The target is a polymerase beta nucleotidyltransferase domain-containing protein from the Bacteroidota/Chlorobiota group, possibly just one domain of it. The site spans a helix face, a neighbouring strand and the loops around them.

Target sequence: MSDPYASYRATMRRRGEQARREQERRRRRARTTARRVAAYLRRTYGADRVVLFGSIAGEEIPLGPRSDIDLAVWGLDAADYFEAVARVQDEAAPFPVDLVRIEQCPESLRNVIQREGREL

The binder is a 124-residue nanobody, numbered sequentially rather than by an antibody scheme, with three variable loops, CDR1 to CDR3.

Starting sequence: EVQLVESGGGLVQPGGSLTLSCAASGFSISNRNMAWYRQAPGKKRELVAGILSYGLILYMDSVKGRFTISRDNAKNSVYLQMNSLRAEDTAVYYCATILFFYVDPGRRVGTLLWGQGTLVTVSS

The predicted pose of the binder on its target:
Amino acid sequence: MSDPYASYRATMRRRGEQARREQERRRRRARTTARRVAAYLRRTYGADRVVLFGSIAGEEIPLGPRSDIDLAVWGLDAADYFEAVARVQDEAAPFPVDLVRIEQCPESLRNVIQREGREL
Amino acid sequence: EVQLVESGGGLVQPGGSLTLSCAASGFSISNRNMAWYRQAPGKKRELVAGILSYGLILYMDSVKGRFTISRDNAKNSVYLQMNSLRAEDTAVYYCATILFFYVDPGRRVGTLLWGQGTLVTVSS
């Protein structure tokens, strides 16, 4: 009953399960943070709508250590954009945030947001 | 150590033109979001034009068609060409960028770096 490869295979399974659970926990924290940032944008800058997209929105793409929260925002005044980008970093700590105004985004990115986005 | 220095402001007649310059030091403007803002007396600072890190350009409606933002990476400078100037364009003009800092591993904060401004007066 002694199989030296059985212990190795069990160890690799445990490491895989731990990695998946860690990924899921990080994704949940990032999504909670994204909802907080969305509320901040609506409250402070009068944003109409905020959509999460990119790796945090999906389930299939593994997260890297620096995976950004990617947000598309409707109704953020262009005059406020640069300030809002700076302030959402503080609000989202420890997660980096990329913020895109839908009114000024390339069509290819708009299509990704429509296809993969999650409304917040 | 890092700074933005605006120049090129002055007194001009309505319908005239001016070119503002913004020289950056202590960092490269390549692949950075750069913007021009302005502040008239008694008014809030407002965005005038921006050039994003991937080349997308935005203008406020009030200046679209009259102002052109550009950058010269070799001179580490951003420019604002202002044509068909109006009295309403009178303001102190500021160059700006967003700086990001990591305060802890995985924690990024952002702030705006401003220049000291250059005055544009449009007066008949």

Every structure and binding outcome here is a prediction, with no experimental measurement behind it. Each candidate is made from the incumbent, the best design so far.

## Candidate 1: position 33

With tyrosine in place of Asn33 in CDR1, the binder is predicted to bind far more tightly. The starting design has no reliable docked arrangement, but this one does. Tyr33 lies against target Tyr81, Phe82 and Val85 and hydrogen-bonds to target Asp98. Tyrosine probably suits this spot by offering both a ring for the hydrophobic helix face and a hydroxyl for the nearby acid. This becomes the incumbent.

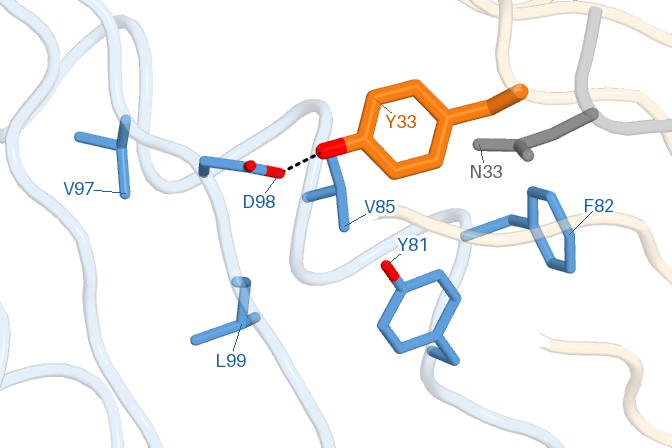
Tyrosine (orange) in place of Asn33 (gray), with target residues including Tyr81, Phe82, Val85 and Asp98 in blue. Only one of the repeated predictions is pictured each time, with dashes for its possible hydrogen bonds; the text counts only contacts that most of the models share.

## Candidate 2: position 50

Relative to the incumbent, lysine in place of Gly50 in CDR2 greatly weakens the predicted association. Gly50 only grazes target Phe82, and the variant has no convincing placement. A long, charged side chain likely finds little room beside that ring.

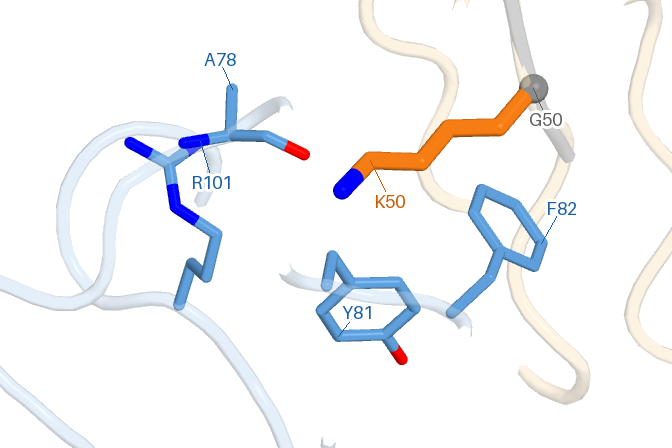
Lysine in place of Gly50, overlaid on the incumbent's pose, with target Ala78, Tyr81, Phe82 and Arg101.

## Candidate 3: positions 58 and 111

Aspartate in place of Leu58 in CDR2, with glutamate in place of Thr111 in CDR3, is expected to weaken the complex. Leu58 rests on target Ala78 and Gln104; aspartate keeps Gln104 and forms a salt bridge with target Arg101. Position 111 just brushes target Ala86 either way.

In the binder's framework, Met60 loses target Ala78 and Ala79, while Leu47 shifts from target Phe82 to Ala78. The new charge pair apparently cannot repay the lost hydrophobic packing.

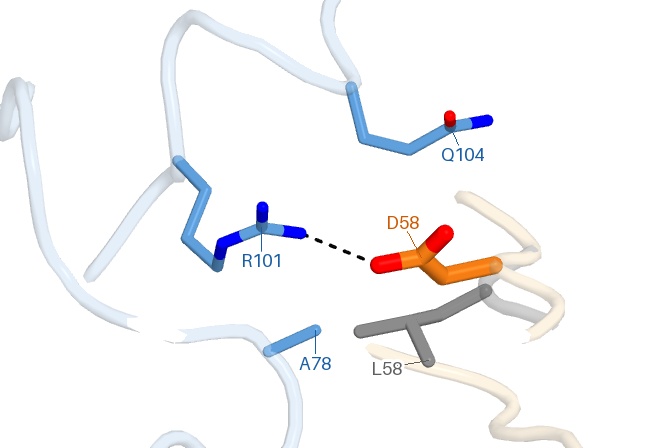
Aspartate in place of Leu58, with target Ala78, Arg101 and Gln104.

## Candidate 4: positions 54 and 98

With asparagine in place of Tyr54 in CDR2 and tryptophan in place of Ile98 in CDR3, predicted binding is far looser. Tyr54 nestles against target Phe53, Val100 and Leu109 and hydrogen-bonds to target Asp70, while Ile98 covers target Phe82, Val85 and Ala86. The variant docks nowhere reliably. Asparagine may be too small or tryptophan too bulky, but their effects cannot be separated.

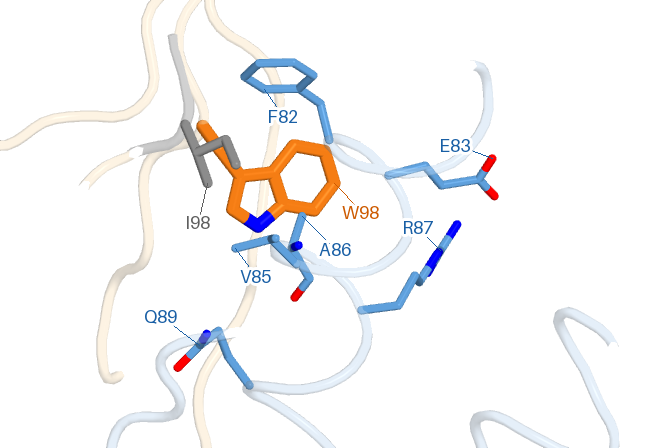
Tryptophan in place of Ile98, overlaid on the incumbent's pose, with target Phe82, Val85 and Ala86.

## Candidate 5: position 54

Compared with the incumbent, histidine in place of Tyr54 weakens the modelled association. Histidine hydrogen-bonds to target Asp98, but gives up the bond to Asp70 and the contacts with Phe53, Val100 and Leu109 on the target. Its smaller, more polar ring seems a poorer match for that hydrophobic patch.

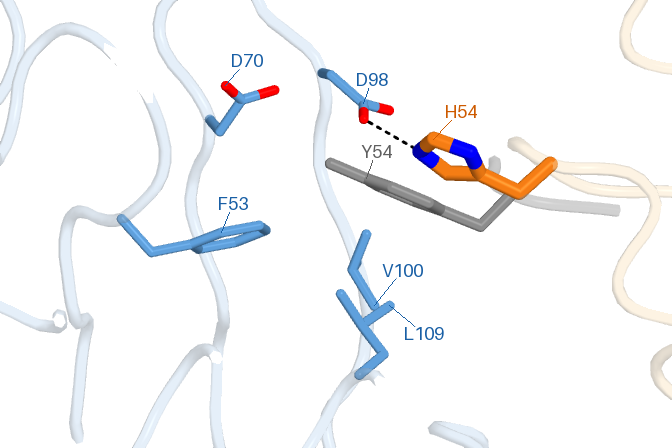
Histidine in place of Tyr54, with target Phe53, Asp70, Asp98, Val100 and Leu109.

## Candidate 6: positions 56 and 112

Isoleucine in place of Leu56 in CDR2, with phenylalanine in place of Leu112 in CDR3, is expected to strengthen the complex. Position 56 keeps target Pro106 and trades Cys105 for Gln104. Where Leu112 hardly reaches target Phe82, phenylalanine presses against both it and Glu83.

Elsewhere, binder Ser53 gains a backbone hydrogen bond to target Tyr81 and binder Phe100 meets target Val85, though binder Arg107 loses its salt bridge to target Asp90. Fuller coverage of the helix may explain the gain, but neither mutation is tested alone. Both carry forward in the new incumbent.

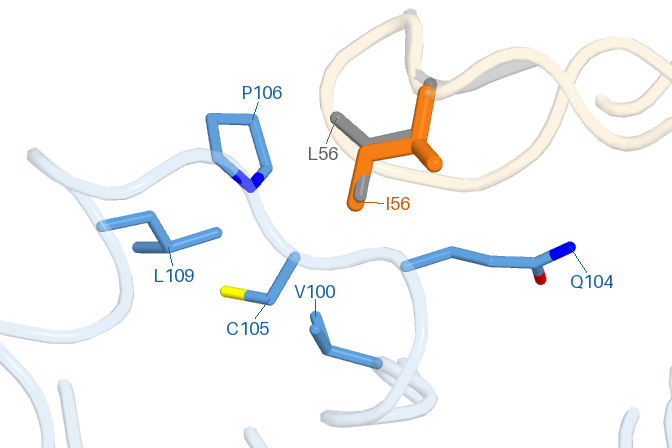
Isoleucine in place of Leu56, with target Gln104, Cys105 and Pro106.

## Candidate 7: position 28

With threonine in place of Ser28 in CDR1, the binder is predicted to bind about as tightly as the incumbent. Neither residue makes lasting contact with the target, so the extra methyl group presumably has little to do. The mutation is not kept.

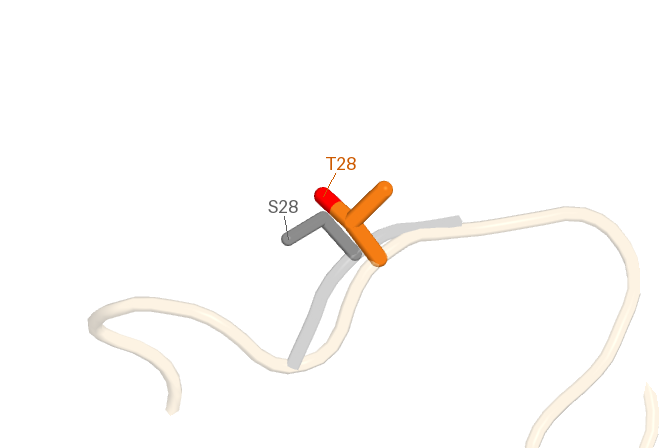
Threonine in place of Ser28, with no target residue close enough to draw.

## Candidate 8: positions 59 and 98

Relative to the incumbent, serine in place of Tyr59 in CDR2 and histidine in place of Ile98 sharply weaken the computed association. Position 59 loses only a faint contact with target Gln104, while His98 keeps target Ala86 but lets go of Phe82 and Val85.

Binder Tyr33 and Ser53 also lose their contacts with target Tyr81, as does binder Phe100 with target Val85. New hydrogen bonds from binder Ser53 and Arg108 to the target's backbone do not appear to compensate. A polar ring on the hydrophobic helix face is a plausible cause, though serine may contribute.

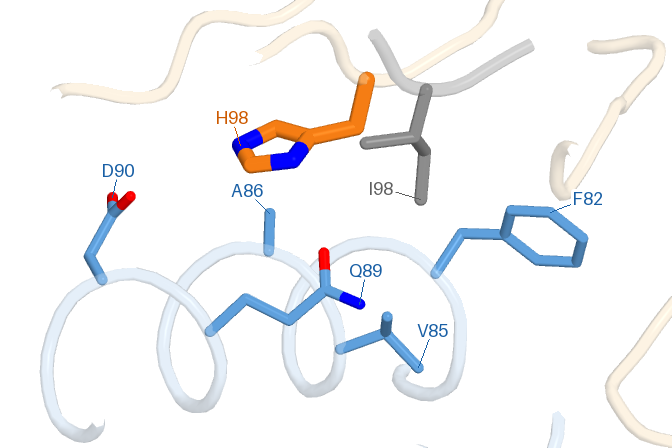
Histidine in place of Ile98, with target Phe82, Val85 and Ala86.

## Candidate 9: positions 35 and 110

Glycine in place of Ala35 in CDR1, with leucine in place of Gly110 in CDR3, is expected to weaken the complex greatly. Ala35 sits against target Phe82, and Gly110 skims target Ala86 and Gln89. The variant has no dependable binding mode, perhaps through losing alanine's methyl group, crowding the helix with leucine, or both.

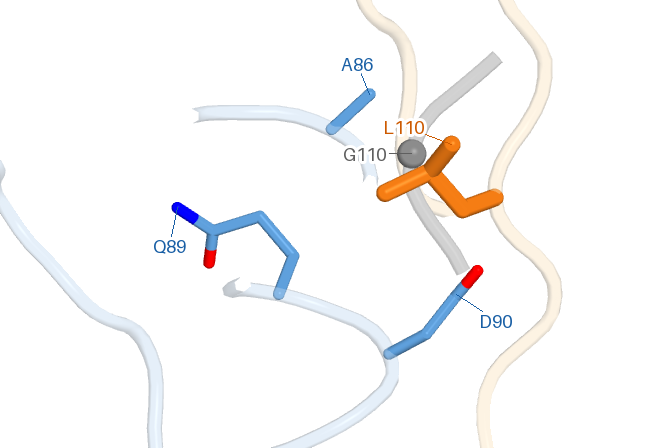
Leucine in place of Gly110, with target Ala86, Gln89 and Asp90.

## Candidate 10: position 34

With leucine in place of Met34 in CDR1, predicted binding stays about as tight. Both residues only graze target Phe82, so this swap between hydrophobic side chains seems to matter little to the interface. The incumbent stands.

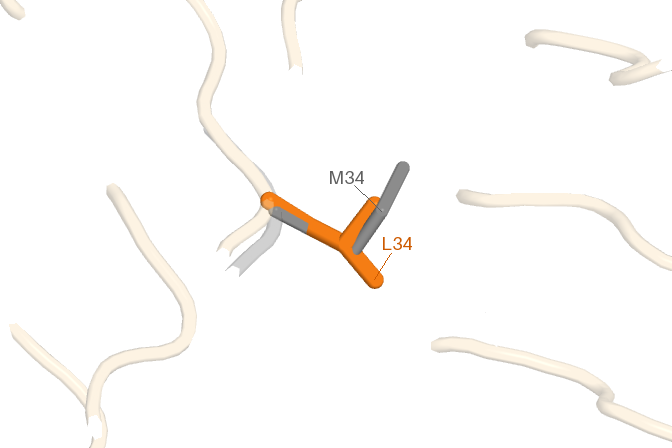
Leucine in place of Met34, with no target residue near enough to show.

## Candidate 11: positions 50 and 102

Against the incumbent, glutamate in place of Gly50 and threonine in place of Tyr102 in CDR3 greatly weaken the predicted association. No trustworthy docking remains. Tyr102 lies along target Arg66 and Pro94 and hydrogen-bonds to that proline's backbone, a reach threonine probably lacks. Glutamate, like lysine earlier, may force bulk and charge against target Phe82. Either mutation could be responsible.

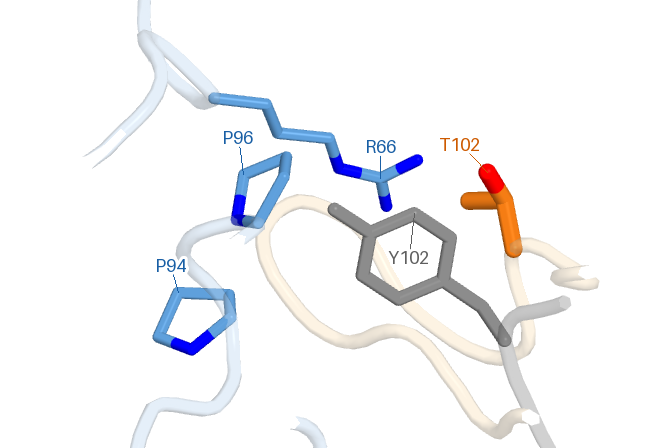
Threonine in place of Tyr102, overlaid on the incumbent's pose, with target Arg66, Pro94 and Pro96.

## Candidate 12: positions 34 and 110

Leucine in place of Met34, now with tyrosine in place of Gly110, is expected to leave the complex far weaker. Leu34 still just brushes target Phe82 and is about neutral alone, which points to the tyrosine. Tyr110 gains packing against target Gln89 and Asp90, but the hydrogen bonds from binder Ser53 to target Tyr81 and binder Tyr102 to target Pro94 disappear, and binder Phe100 leaves target Val85. Bulk here likely nudges the binder out of position.

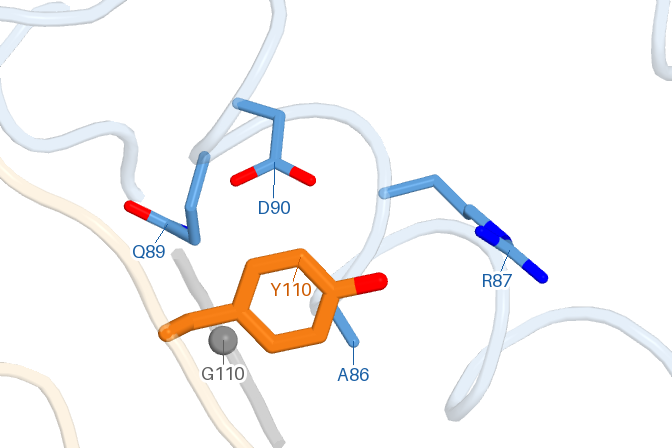
Tyrosine in place of Gly110, with target Ala86, Arg87, Gln89 and Asp90.

## Candidate 13: position 59

With valine in place of Tyr59, the binder is predicted to hold on about as tightly as the incumbent, which stays. The glancing contact with target Gln104 vanishes at no evident cost. That adds to the suspicion on His98 in candidate 8, although valine and serine need not behave alike.

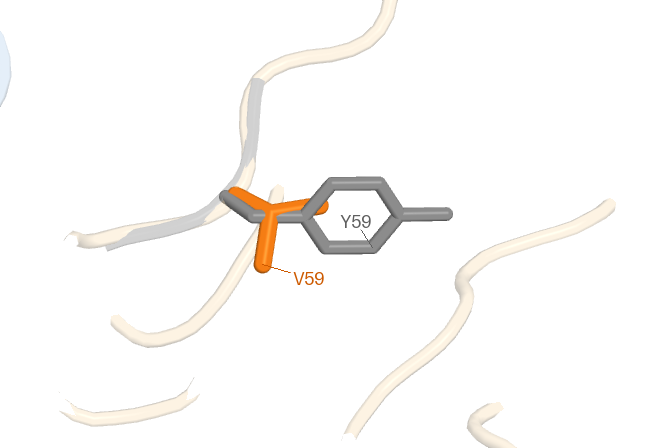
Valine in place of Tyr59, with no target residue close enough to draw.

## Candidate 14: positions 52 and 58

Relative to the incumbent, lysine in place of Leu52 and valine in place of Leu58, both in CDR2, severely weaken the modelled association. Leu52 leans on target Tyr81 and Phe82, and Leu58 on target Ala78 and Gln104; the variant cannot be placed with confidence. Burying a charge there may be costly, and valine may fall short of its partners, but neither effect is isolated.

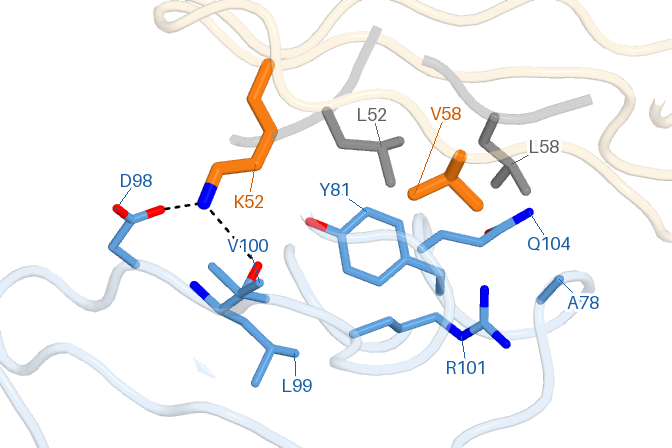
Lysine in place of Leu52 and valine in place of Leu58, with target Ala78, Tyr81 and Gln104.

## Candidate 15: positions 53 and 107

Aspartate in place of Ser53 in CDR2, with tryptophan in place of Arg107 in CDR3, is expected to weaken the complex greatly. Ser53 hydrogen-bonds to target Tyr81 and Asp98, whereas Arg107 only skirts target Asp90 and Ala93. The variant finds no settled arrangement. Repulsion between the new aspartate and target Asp98 is plausible, though tryptophan could also interfere.

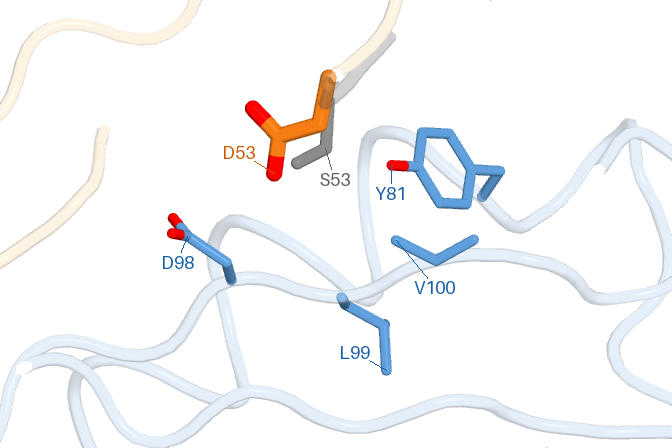
Aspartate in place of Ser53, with target Tyr81, Asp98, Leu99 and Val100.

## What this target wants

The best design is candidate 6, which carries Tyr33, Ile56 and Phe112 and is predicted to bind far better than the start.

Final sequence: EVQLVESGGGLVQPGGSLTLSCAASGFSISNRYMAWYRQAPGKKRELVAGILSYGIILYMDSVKGRFTISRDNAKNSVYLQMNSLRAEDTAVYYCATILFFYVDPGRRVGTFLWGQGTLVTVSS

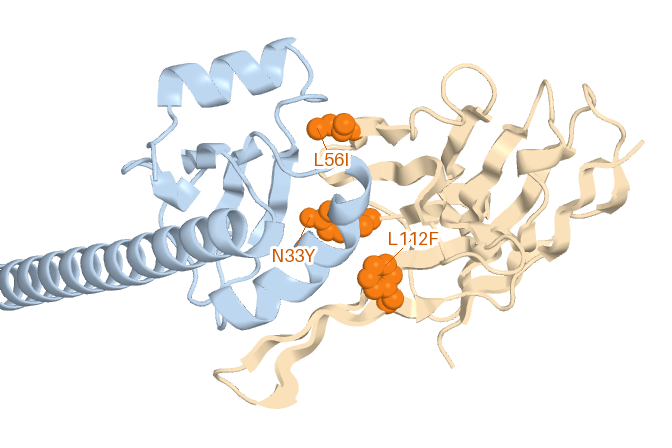
The final complex, with the target in pale blue, the binder in pale orange and the side chains that differ from the start as orange spheres.

The predictions favor hydrophobic cover for target Tyr81, Phe82 and Val85, supplied by binder Tyr33, Ala35, Leu47, Leu52, Ile98, Phe100 and Phe112. They favor tyrosines at binder positions 33 and 54, each pairing ring packing with a hydrogen bond to a target aspartate. Around these, the preferred binder has a small, neutral Ser53, nonpolar Ile56, Leu58 and Met60, and Tyr102 and Arg108 reaching toward target Pro94 and Gln89, respectively.

Binder positions 28, 34 and 59 tolerate the single swaps tried, without gain. The predictions argue for keeping glycine at 50 and 110, and against putting polar or charged residues on the hydrophobic helix face or trading established packing for a new salt bridge or hydrogen bond.